# Tuning a minibinder against a Copia-like N-terminal domain

The surface this binder covers is mostly one helix of the target, where leucine, alanine and tryptophan side chains lie among charged ones, together with neighbouring loops. The target is a retrotransposon Copia-like N-terminal domain-containing protein from Pentapetalae, and the binder has 69 residues.

Target sequence: MTGKEKTSPKFEDPNHPLYLHHSDHPGVVLVSQPLAEDNYSTWSRAMMMALRAKNKVGFVDGSLEKPGSSSADELQQWNRCNDMVKSWLLNSLSREIAPSVIYCDLALEIWALEIWVELKERF

Starting binder: MEPLTEKDLVSAHRRLVNIFEFGDDEDDEEDEEFMEKLAKAIEEQGVKSRLAQILIKIAEGLLKRIRNR

The two are predicted to dock like this:
Amino acid sequence: MTGKEKTSPKFEDPNHPLYLHHSDHPGVVLVSQPLAEDNYSTWSRAMMMALRAKNKVGFVDGSLEKPGSSSADELQQWNRCNDMVKSWLLNSLSREIAPSVIYCDLALEIWALEIWVELKERF
Amino acid sequence: MEPLTEKDLVSAHRRLVNIFEFGDDEDDEEDEEFMEKLAKAIEEQGVKSRLAQILIKIAEGLLKRIRNR
């Protein structure tokens, strides 16, 4: 009966969208080859597969809505997950674009910038 | 009349991601109309958020891709 307040019980469910496994940390490298000028298709598929396996796709495609400030515990956990996904994306980028994305508040903004850079490279 | 909200921009992001990843020639007219309306709405309303500015750039790049097919 003790110790249950160390983490909110609803976020301990592995199927919950805001669940973070204890091995998830900002230094994790999800894809073996970082994003480069000629590998976007391969990189994006590998990254999307990794994010799907972690149930975190909603942070990059926008389908997981940010909670309102009235849900303090849920908002705090959402922000932790968003920051975790941001860190995973940053770890997979070339150093060339990392300065452009470090100021993004949302992981989906980093994903969008990657799309824009790919489009800009081709046109 | 309704101002673009952050929720509207997130929905637009999701649609642009779908156009980028899965769009093809058969959808080009609908996709082009959406992207032109989005960029126009952001510009006319003066939306300065980081997401809005990124979405304009994506929309412009996707329009170029469609027009070069």
């Amino acid at each position: 009966m003790t110790g249950k307040e160390k983490t909110s019980p609803k976020f301990e469910d592995p199927n919950h969208p805001l669940y973070l496994h204890h091995s998830d940390h900002p230094g994790v490298v999800l894809v073996s080859q970082p994003l480069a000028e000629d590998n976007y298709s391969t990189w994006s598929r590998a990254m999307m597969m990794a994010l799907r396996a972690k149930n975190k796709v909603g942070f990059v495609d926008g389908s997981l809505e940010k909670p309102g400030s009235s849900s303090a515990d849920e908002l705090q956990q959402w922000n932790r997950c968003n920051d975790m996904v941001k860190s995973w994306l940053l770890n997979s980028l070339s150093r060339e674009i990392a300065p452009s994305v470090i100021y993004c508040d949302l992981a989906l903004e980093i994903w969008a910038l990657e799309i824009w850079v790919e489009l800009k490279e081709r046109f | 009349m309704e101002p673009l909200t952050e929720k509207d921009l997130v929905s637009a992001h999701r649609r642009l991601v779908n156009i980028f990843e899965f769009g093809d020639d058969e959808d080009d007219e609908e996709d082009e109309e959406f992207m032109e309306k989005l960029a126009k709405a952001i510009e006319e309303q003066g939306v300065k958020s980081r997401l809005a500015q990124i979405l304009i750039k994506i929309a412009e790049g996707l329009l170029k891709r469609i027009r070069n097919r």

All structures and outcomes here are model predictions, and experiments might tell a different story. Each candidate carries one or more replacements in the binder and is compared with the template, the best design so far.

## Glutamate 6 to glutamine

What happens when the binder's first helix loses a negative charge?

Result: The candidate underperforms in silico by a wide margin and is dropped. Glu6 only grazes target Leu106, and Gln6 grazes Leu106 and Leu108. Elsewhere, binder Lys7 loses its salt bridge to target Glu65, and binder His13 loses its hold on target Val60 and Asp61, while binder Glu21 gains a hydrogen bond to target Ser41. The helix may be shifting, though the local contacts do not show why.

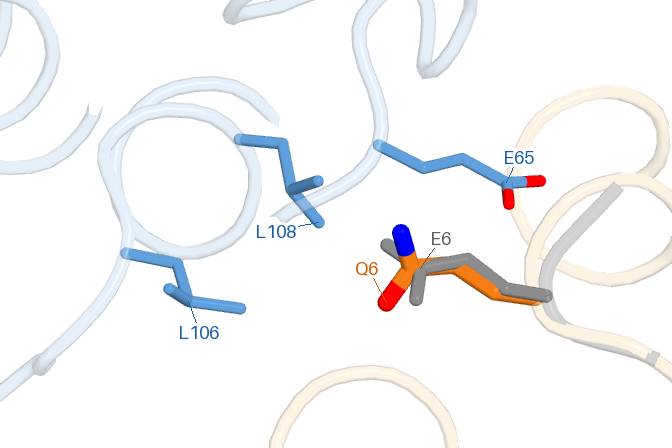
Glutamate 6 to glutamine near target Glu65, Leu106 and Leu108, with the old binder laid onto the new pose, the old side chain gray, the new one orange and target residues blue. Here and below, any dashes link polar atoms that lie close in one sampled model; the text counts only contacts that most of the models share.

## Valine 10 to isoleucine, histidine 13 to tyrosine, phenylalanine 20 to alanine

How does the first helix fare with two larger side chains and one much smaller?

Result: Binding is predicted to strengthen, and this becomes the template. Ile10 covers target Gly62 and Leu108, as valine does. Tyr13 keeps histidine's hydrogen bond to the target's Val60 backbone and its contacts with Asp61, Leu108 and Ala112, and adds packing against Val60. Ala20 gives up phenylalanine's contacts with target Tyr40, Glu118 and Leu119 and only brushes Ile115. Fuller packing around positions 10 and 13 may outweigh that loss, but the three effects cannot be separated.

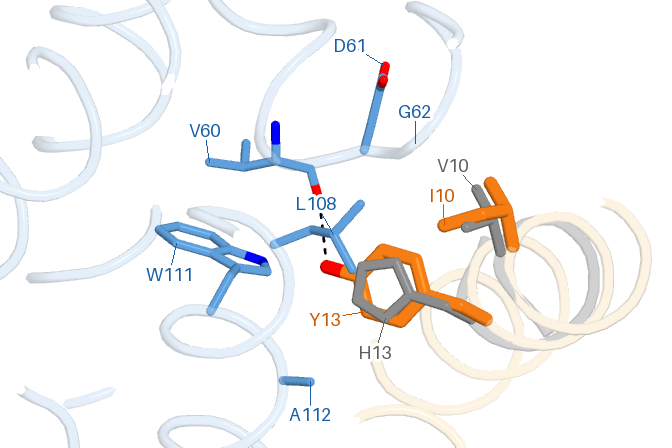
Histidine 13 to tyrosine and valine 10 to isoleucine, with target Val60, Asp61, Gly62, Leu108 and Ala112.

## Glycine 23 to isoleucine, valine 47 to isoleucine, lysine 57 to leucine

What does extra hydrophobic character do in two binder loops and the third helix?

Result: This combination underperforms in silico, so the template stands. Neither loop position touches the target steadily, before or after, and Leu57 rests on target Trp116 just as lysine does. The contacts leave the decline unexplained.

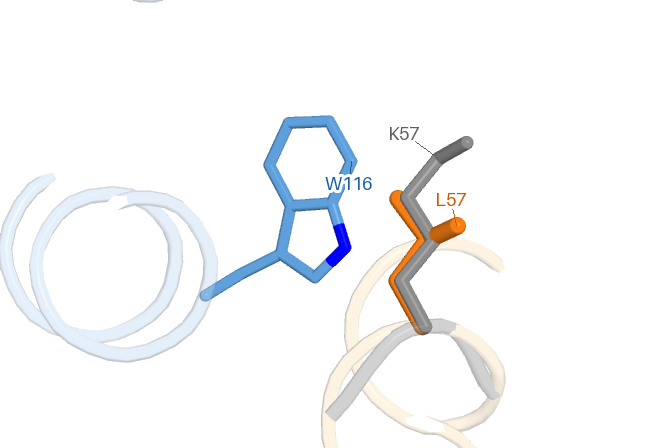
Lysine 57 to leucine beside target Trp116.

## Isoleucine 54 to valine

Does a single methyl group matter in the third helix?

Result: Removing it is predicted to weaken binding sharply. Ile54 spans target Glu109, Ala112 and Leu113, whereas valine no longer reaches Glu109. Packing also disappears between binder Tyr13 and target Val60, and between binder Arg14 and target Asp61. Isoleucine's length probably helps seat the whole binder, and it stays.

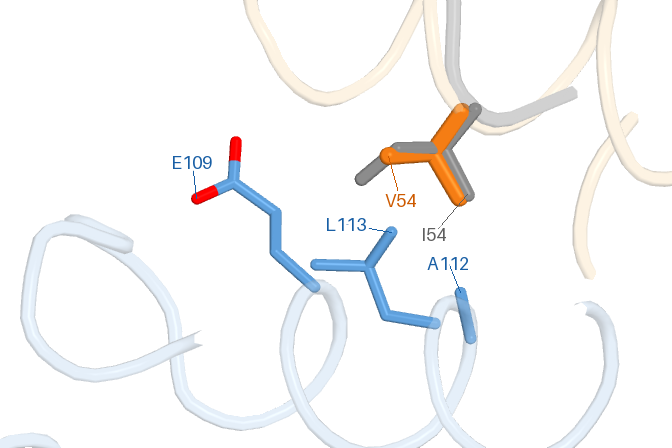
Isoleucine 54 to valine against target Glu109, Ala112 and Leu113.

## Glutamate 21 to proline, leucine 62 to isoleucine, arginine 65 to histidine

What follows from a proline late in the first helix and two replacements late in the third?

Result: The candidate heavily underperforms the template in silico. Binder Ile62 and His65 keep their predecessors' contacts with target Leu119 and Phe123, respectively. Pro21 meets Leu119, where glutamate only skims target Tyr40 and Trp111. Proline cannot donate a backbone hydrogen bond and may distort the helix, though the contacts identify no culprit.

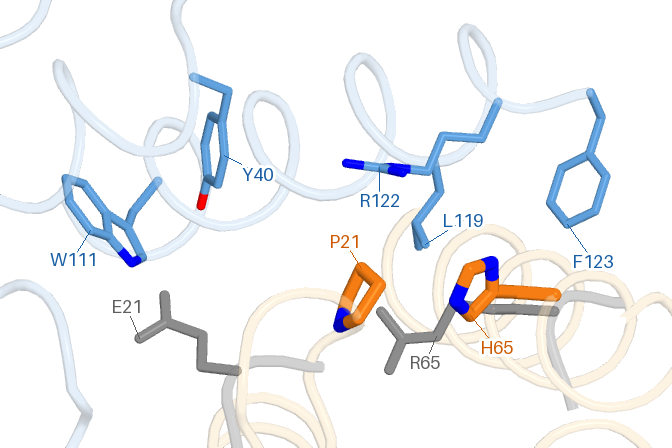
Arginine 65 to histidine and glutamate 21 to proline, with target Tyr40, Trp111, Leu119 and Phe123.

## Tyrosine 13 to phenylalanine, arginine 65 to lysine, asparagine 68 to tryptophan

How does the binder respond to losing a hydroxyl while its far end is remodelled?

Result: Predicted binding weakens greatly, and no reliable bound arrangement emerges. Phenylalanine lacks the hydroxyl that presumably makes Tyr13's hydrogen bond to the target's Val60 backbone. That is a plausible cause, but binder positions 65 and 68, both near target Phe123 in the template, change too.

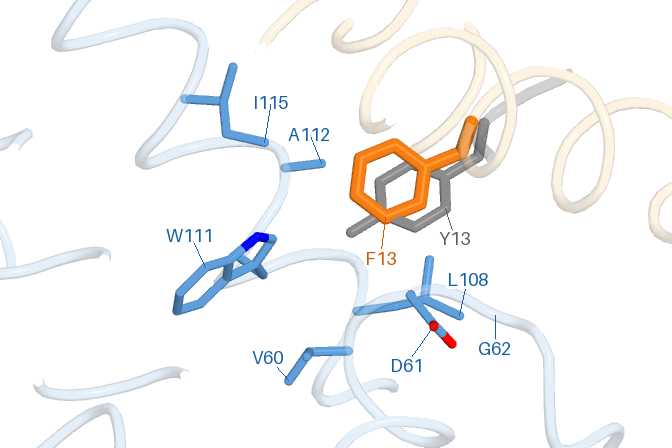
Tyrosine 13 to phenylalanine, with target Val60, Asp61, Leu108 and Ala112.

## Glycine 61 to glutamate

What does an acidic side chain do where the third helix has none?

Result: It outperforms glycine in silico and joins the template. Binder Gly61 hardly reaches target Leu119, while Glu61 lies against both Leu119 and Lys120. Its methylene groups likely fill empty space, and its charge may suit the nearby lysine, although no salt bridge is seen. Glutamate also favors helices more than glycine does. Binder Lys64 loses contact with target Phe123 without cancelling the gain.

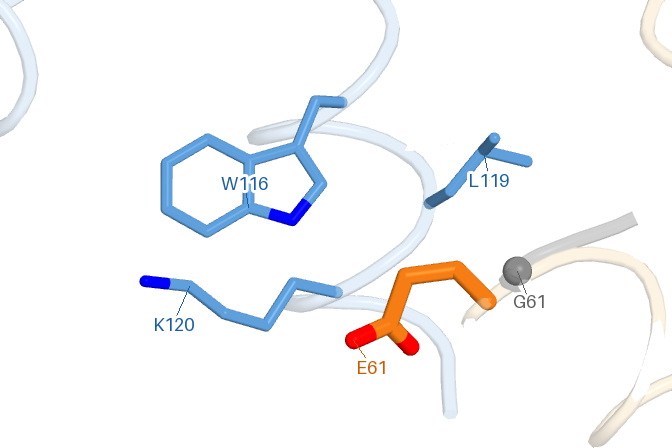
Glycine 61 to glutamate, with target Trp116, Leu119 and Lys120.

## Glycine 23 to isoleucine, lysine 57 to leucine, arginine 65 to isoleucine

How do two earlier replacements behave with a different partner?

Result: Together the three are predicted to strengthen binding, and all are carried forward. Binder Arg65 sits close to the like charge of target Arg122. Ile65 removes that pairing, keeps target Phe123 and adds Leu119. Binder Asp24 now forms a salt bridge with Arg122, which Ile23 lightly touches, and Leu57 stays on target Trp116. Relief of charge repulsion is an attractive explanation, but Ile65 is not tested alone, and the template has gained Glu61 since the other two were first tried.

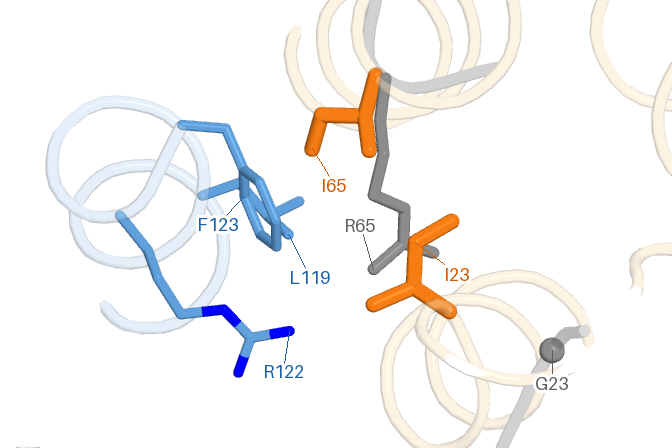
Arginine 65 to isoleucine and glycine 23 to isoleucine, with target Leu119, Arg122 and Phe123.

## Isoleucine 54 to threonine

How does a small polar residue serve at this third-helix position?

Result: Threonine underperforms in silico and is not kept. Like valine, it retains target Ala112 and Leu113 but falls short of Glu109. Binder Leu51 also loses its backbone hydrogen bond to Glu109. Since both a polar and a nonpolar shorter residue do worse, reach appears to matter here.

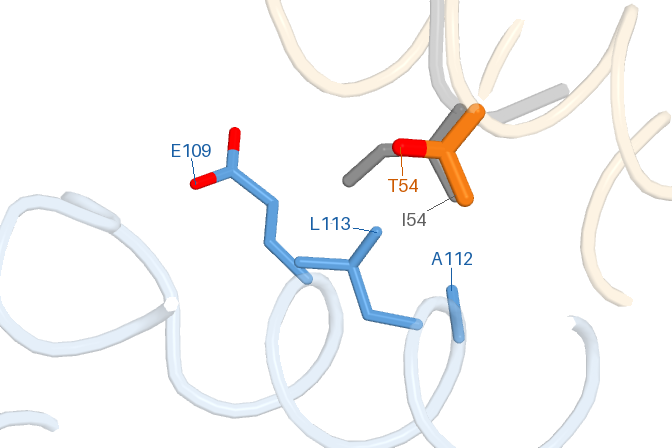
Isoleucine 54 to threonine against target Glu109, Ala112 and Leu113.

## Arginine 14 to lysine, leucine 51 to serine, glutamate 61 to lysine

What comes of swapping one base for another, shrinking a leucine and reversing a charge?

Result: The candidate falls far below the template in silico, with no dependable placement on the target. In the template, Arg14 hydrogen bonds to the target's Asp61 backbone and Leu51 covers target Leu108 and Glu109. Lysine may not reproduce that bond, serine offers little packing, and binder Lys61 would put a positive charge beside target Lys120. Any of these could contribute.

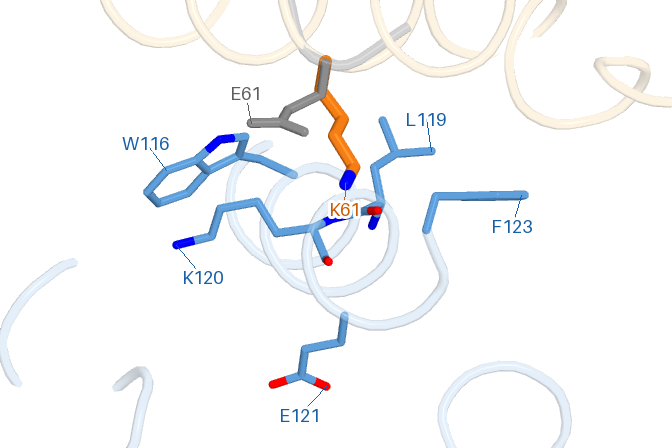
Glutamate 61 to lysine near target Trp116, Leu119 and Lys120, with the candidate laid onto the template's pose.

## Aspartate 24 to glutamate, glutamate 33 to arginine, valine 47 to isoleucine

Does it matter if two loop residues lengthen and a charge flips in the second helix?

Result: Predicted binding is essentially unchanged, and the template is retained. Glu24 preserves the salt bridge with target Arg122 and adds contact with Phe123, while binder Glu61 picks up target Trp116. Positions 33 and 47 remain without steady target contact. Either acid seems workable at 24, and extra contacts need not bring a gain.

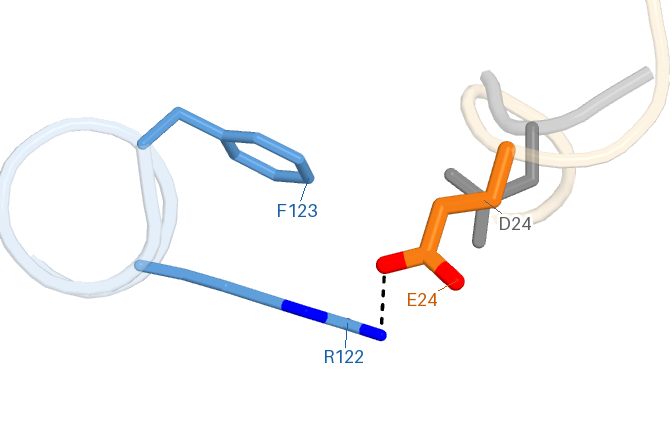
Aspartate 24 to glutamate, with target Arg122 and Phe123.

## Leucine 51 to asparagine, isoleucine 58 to methionine, glutamate 61 to leucine

What happens when polar and nonpolar groups are redistributed along the third helix?

Result: A large weakening of binding is predicted, and the complex cannot be modelled with confidence. Asparagine puts a polar amide where leucine meets target Leu108. Flexible methionine replaces the branched Ile58 that fits against target Ala112 and Trp116, and binder Leu61 offers target Lys120 no opposite charge. Their individual costs are unknown.

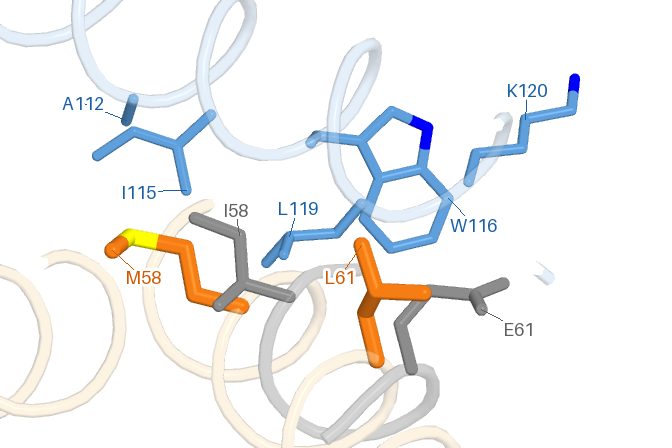
Glutamate 61 to leucine and isoleucine 58 to methionine, with target Ala112, Trp116, Leu119 and Lys120.

## Leucine 62 to alanine

What is the effect of trimming this third-helix leucine to a methyl group?

Result: The candidate performs about level with the template in silico, so leucine stays. Packing on target Leu119 dwindles to a light touch, while binder Ile65 gains contact with target Arg122. Binder Glu61 and Ile65 also cover Leu119, which may make the larger side chain dispensable.

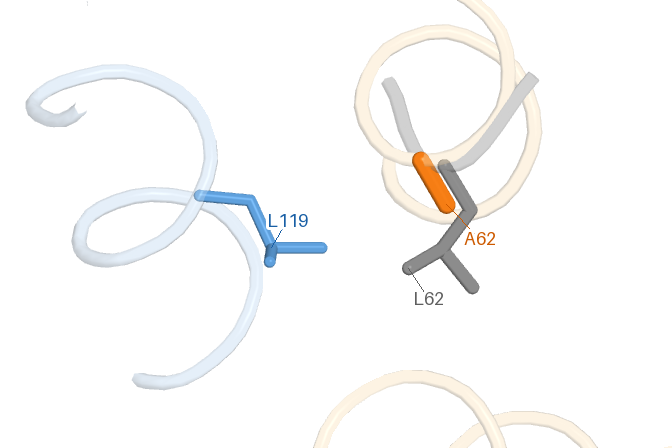
Leucine 62 to alanine beside target Leu119.

## Aspartate 24 to tryptophan

How does a large aromatic ring behave in this binder loop?

Result: It drastically underperforms aspartate in silico, leaving the binder's position uncertain. Tryptophan cannot form the salt bridge with target Arg122. Earlier templates dock without that bridge, so the ring's bulk may also disturb the loop.

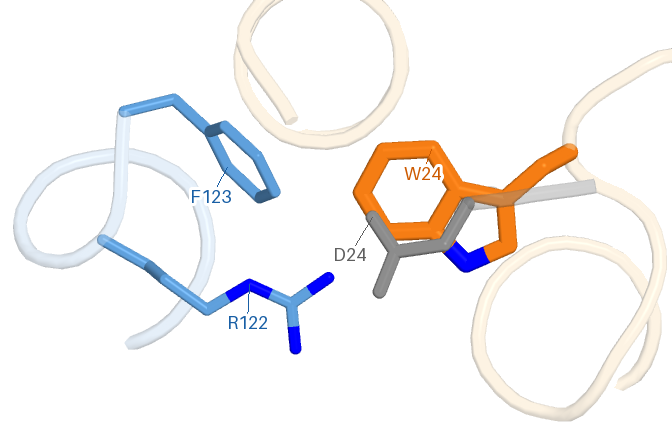
Aspartate 24 to tryptophan near target Arg122 and Phe123, with the candidate laid onto the template's pose.

## Isoleucine 10 to serine, arginine 14 to lysine, leucine 57 to valine

What do smaller side chains do across the first and third helices?

Result: They are predicted to weaken binding severely, and no convincing complex forms. Serine would withdraw hydrophobic cover from target Gly62 and Leu108, lysine lacks the guanidinium group that arginine brings to the target loop, and valine may fall short of target Trp116. The blame cannot be divided among them.

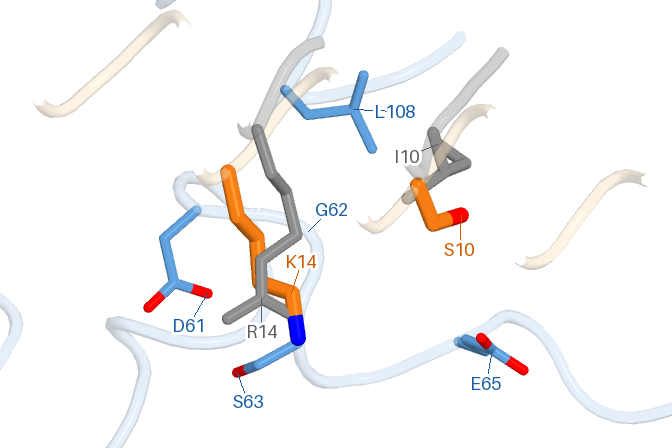
Arginine 14 to lysine and isoleucine 10 to serine, with target Asp61, Gly62, Ser63 and Leu108.

## Leucine 51 to lysine

How does a positive charge fare near the start of the third helix?

Result: This one replacement underperforms in silico by a large margin, with no trustworthy docking. Leu51 lies against target Leu108 and Glu109, and its backbone hydrogen bonds to Glu109. Although lysine might seem a natural partner for that glutamate, the site apparently needs nonpolar packing. The candidates carrying serine or asparagine here fit that reading.

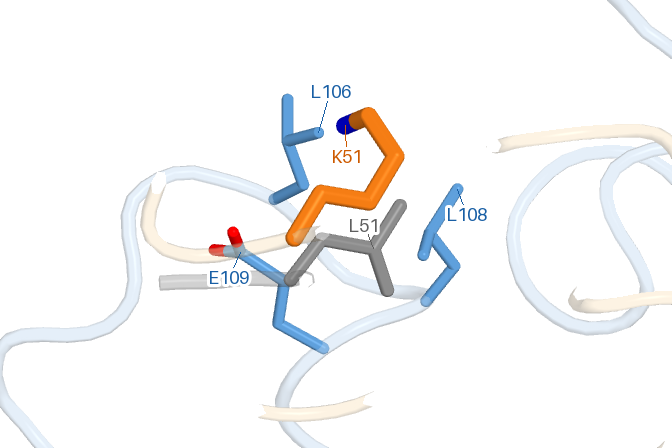
Leucine 51 to lysine, with target Leu106, Leu108 and Glu109.

## Tyrosine 13 to aspartate, glutamate 61 to alanine, leucine 62 to phenylalanine

What if the first helix gives up an aromatic ring and the third gains one?

Result: Binding is predicted to be much weaker, and the binder finds no well-supported position. Asp13 would remove the ring from target Leu108 and Ala112 and bring a negative charge near target Asp61. Binder Ala61 would probably lose target Lys120, and Phe62 might crowd target Leu119. None is isolated as the cause.

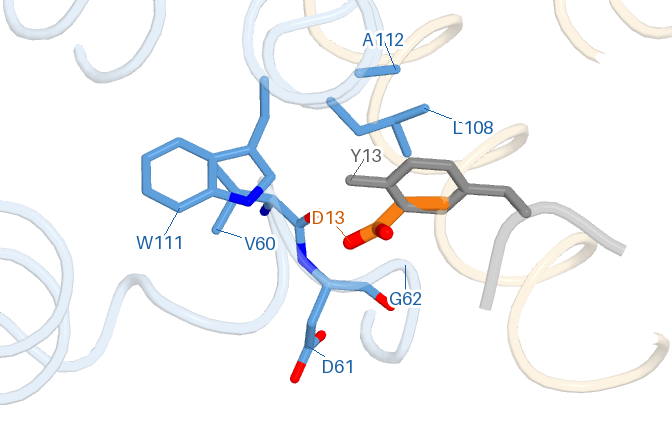
Tyrosine 13 to aspartate near target Val60, Asp61, Leu108 and Ala112, with the candidate laid onto the template's pose.

## Arginine 14 to histidine

What changes when a compact ring replaces this long first-helix side chain?

Result: Histidine is predicted to weaken binding and is set aside. It keeps the hydrogen bond to the target's Asp61 backbone and still rests against that residue, but loses arginine's contacts with target Gly62 and Ser63. Arginine's value therefore seems to include lying along the loop.

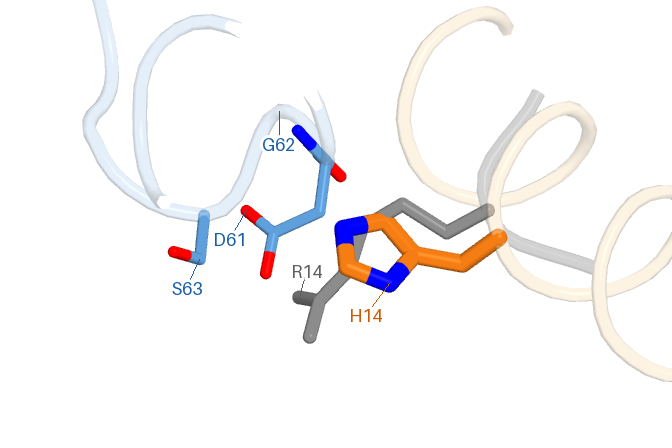
Arginine 14 to histidine, with target Asp61, Gly62 and Ser63.

## What this target wants from a binder

The best design is the template that carries Ile10, Tyr13, Ala20, Ile23, Leu57, Glu61 and Ile65. It far outperforms the starting binder in silico, and its interface is predicted with confidence.

Its sequence: MEPLTEKDLISAYRRLVNIAEFIDDEDDEEDEEFMEKLAKAIEEQGVKSRLAQILILIAEELLKIIRNR

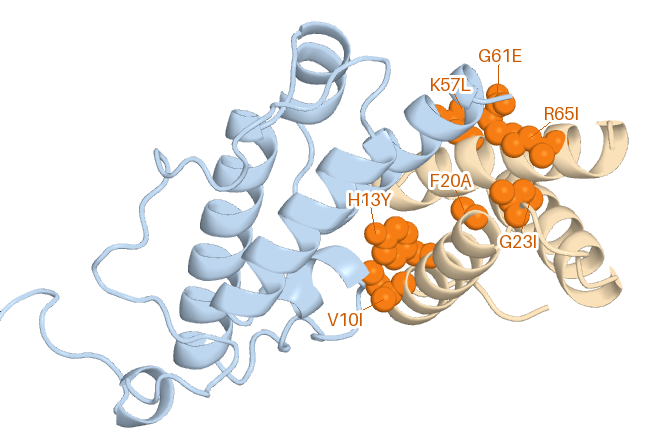
The whole final complex, with the target pale blue, the binder pale orange and the side chains that differ from the start as orange spheres.

The predictions favor a nonpolar strip on the binder's third helix: Leu51 on target Leu108 and Glu109, Ile54 across Glu109, Ala112 and Leu113, and Leu57 and Ile58 on Trp116. Single replacements support Leu51 and Ile54 most directly. Binder Arg50 bonds to the target's Tyr103 backbone but is never varied.

On the first helix, they favor a long arginine at 14 along the target's Asp61 to Ser63 stretch. With evidence only from combined replacements, they also favor a hydrophobic residue at 10 and, at 13, a ring that can hydrogen bond to the target's Val60 backbone.

Near the target's Lys120 and Arg122, the predictions favor acids at binder positions 61 and 24, alongside a nonpolar residue at 65. Position 62 tolerates alanine. They count against shortening Ile54 or Arg14, charging position 51, placing tryptophan at 24 and replacing Glu6 with glutamine, and they suggest keeping positive charges away from this basic end of the target.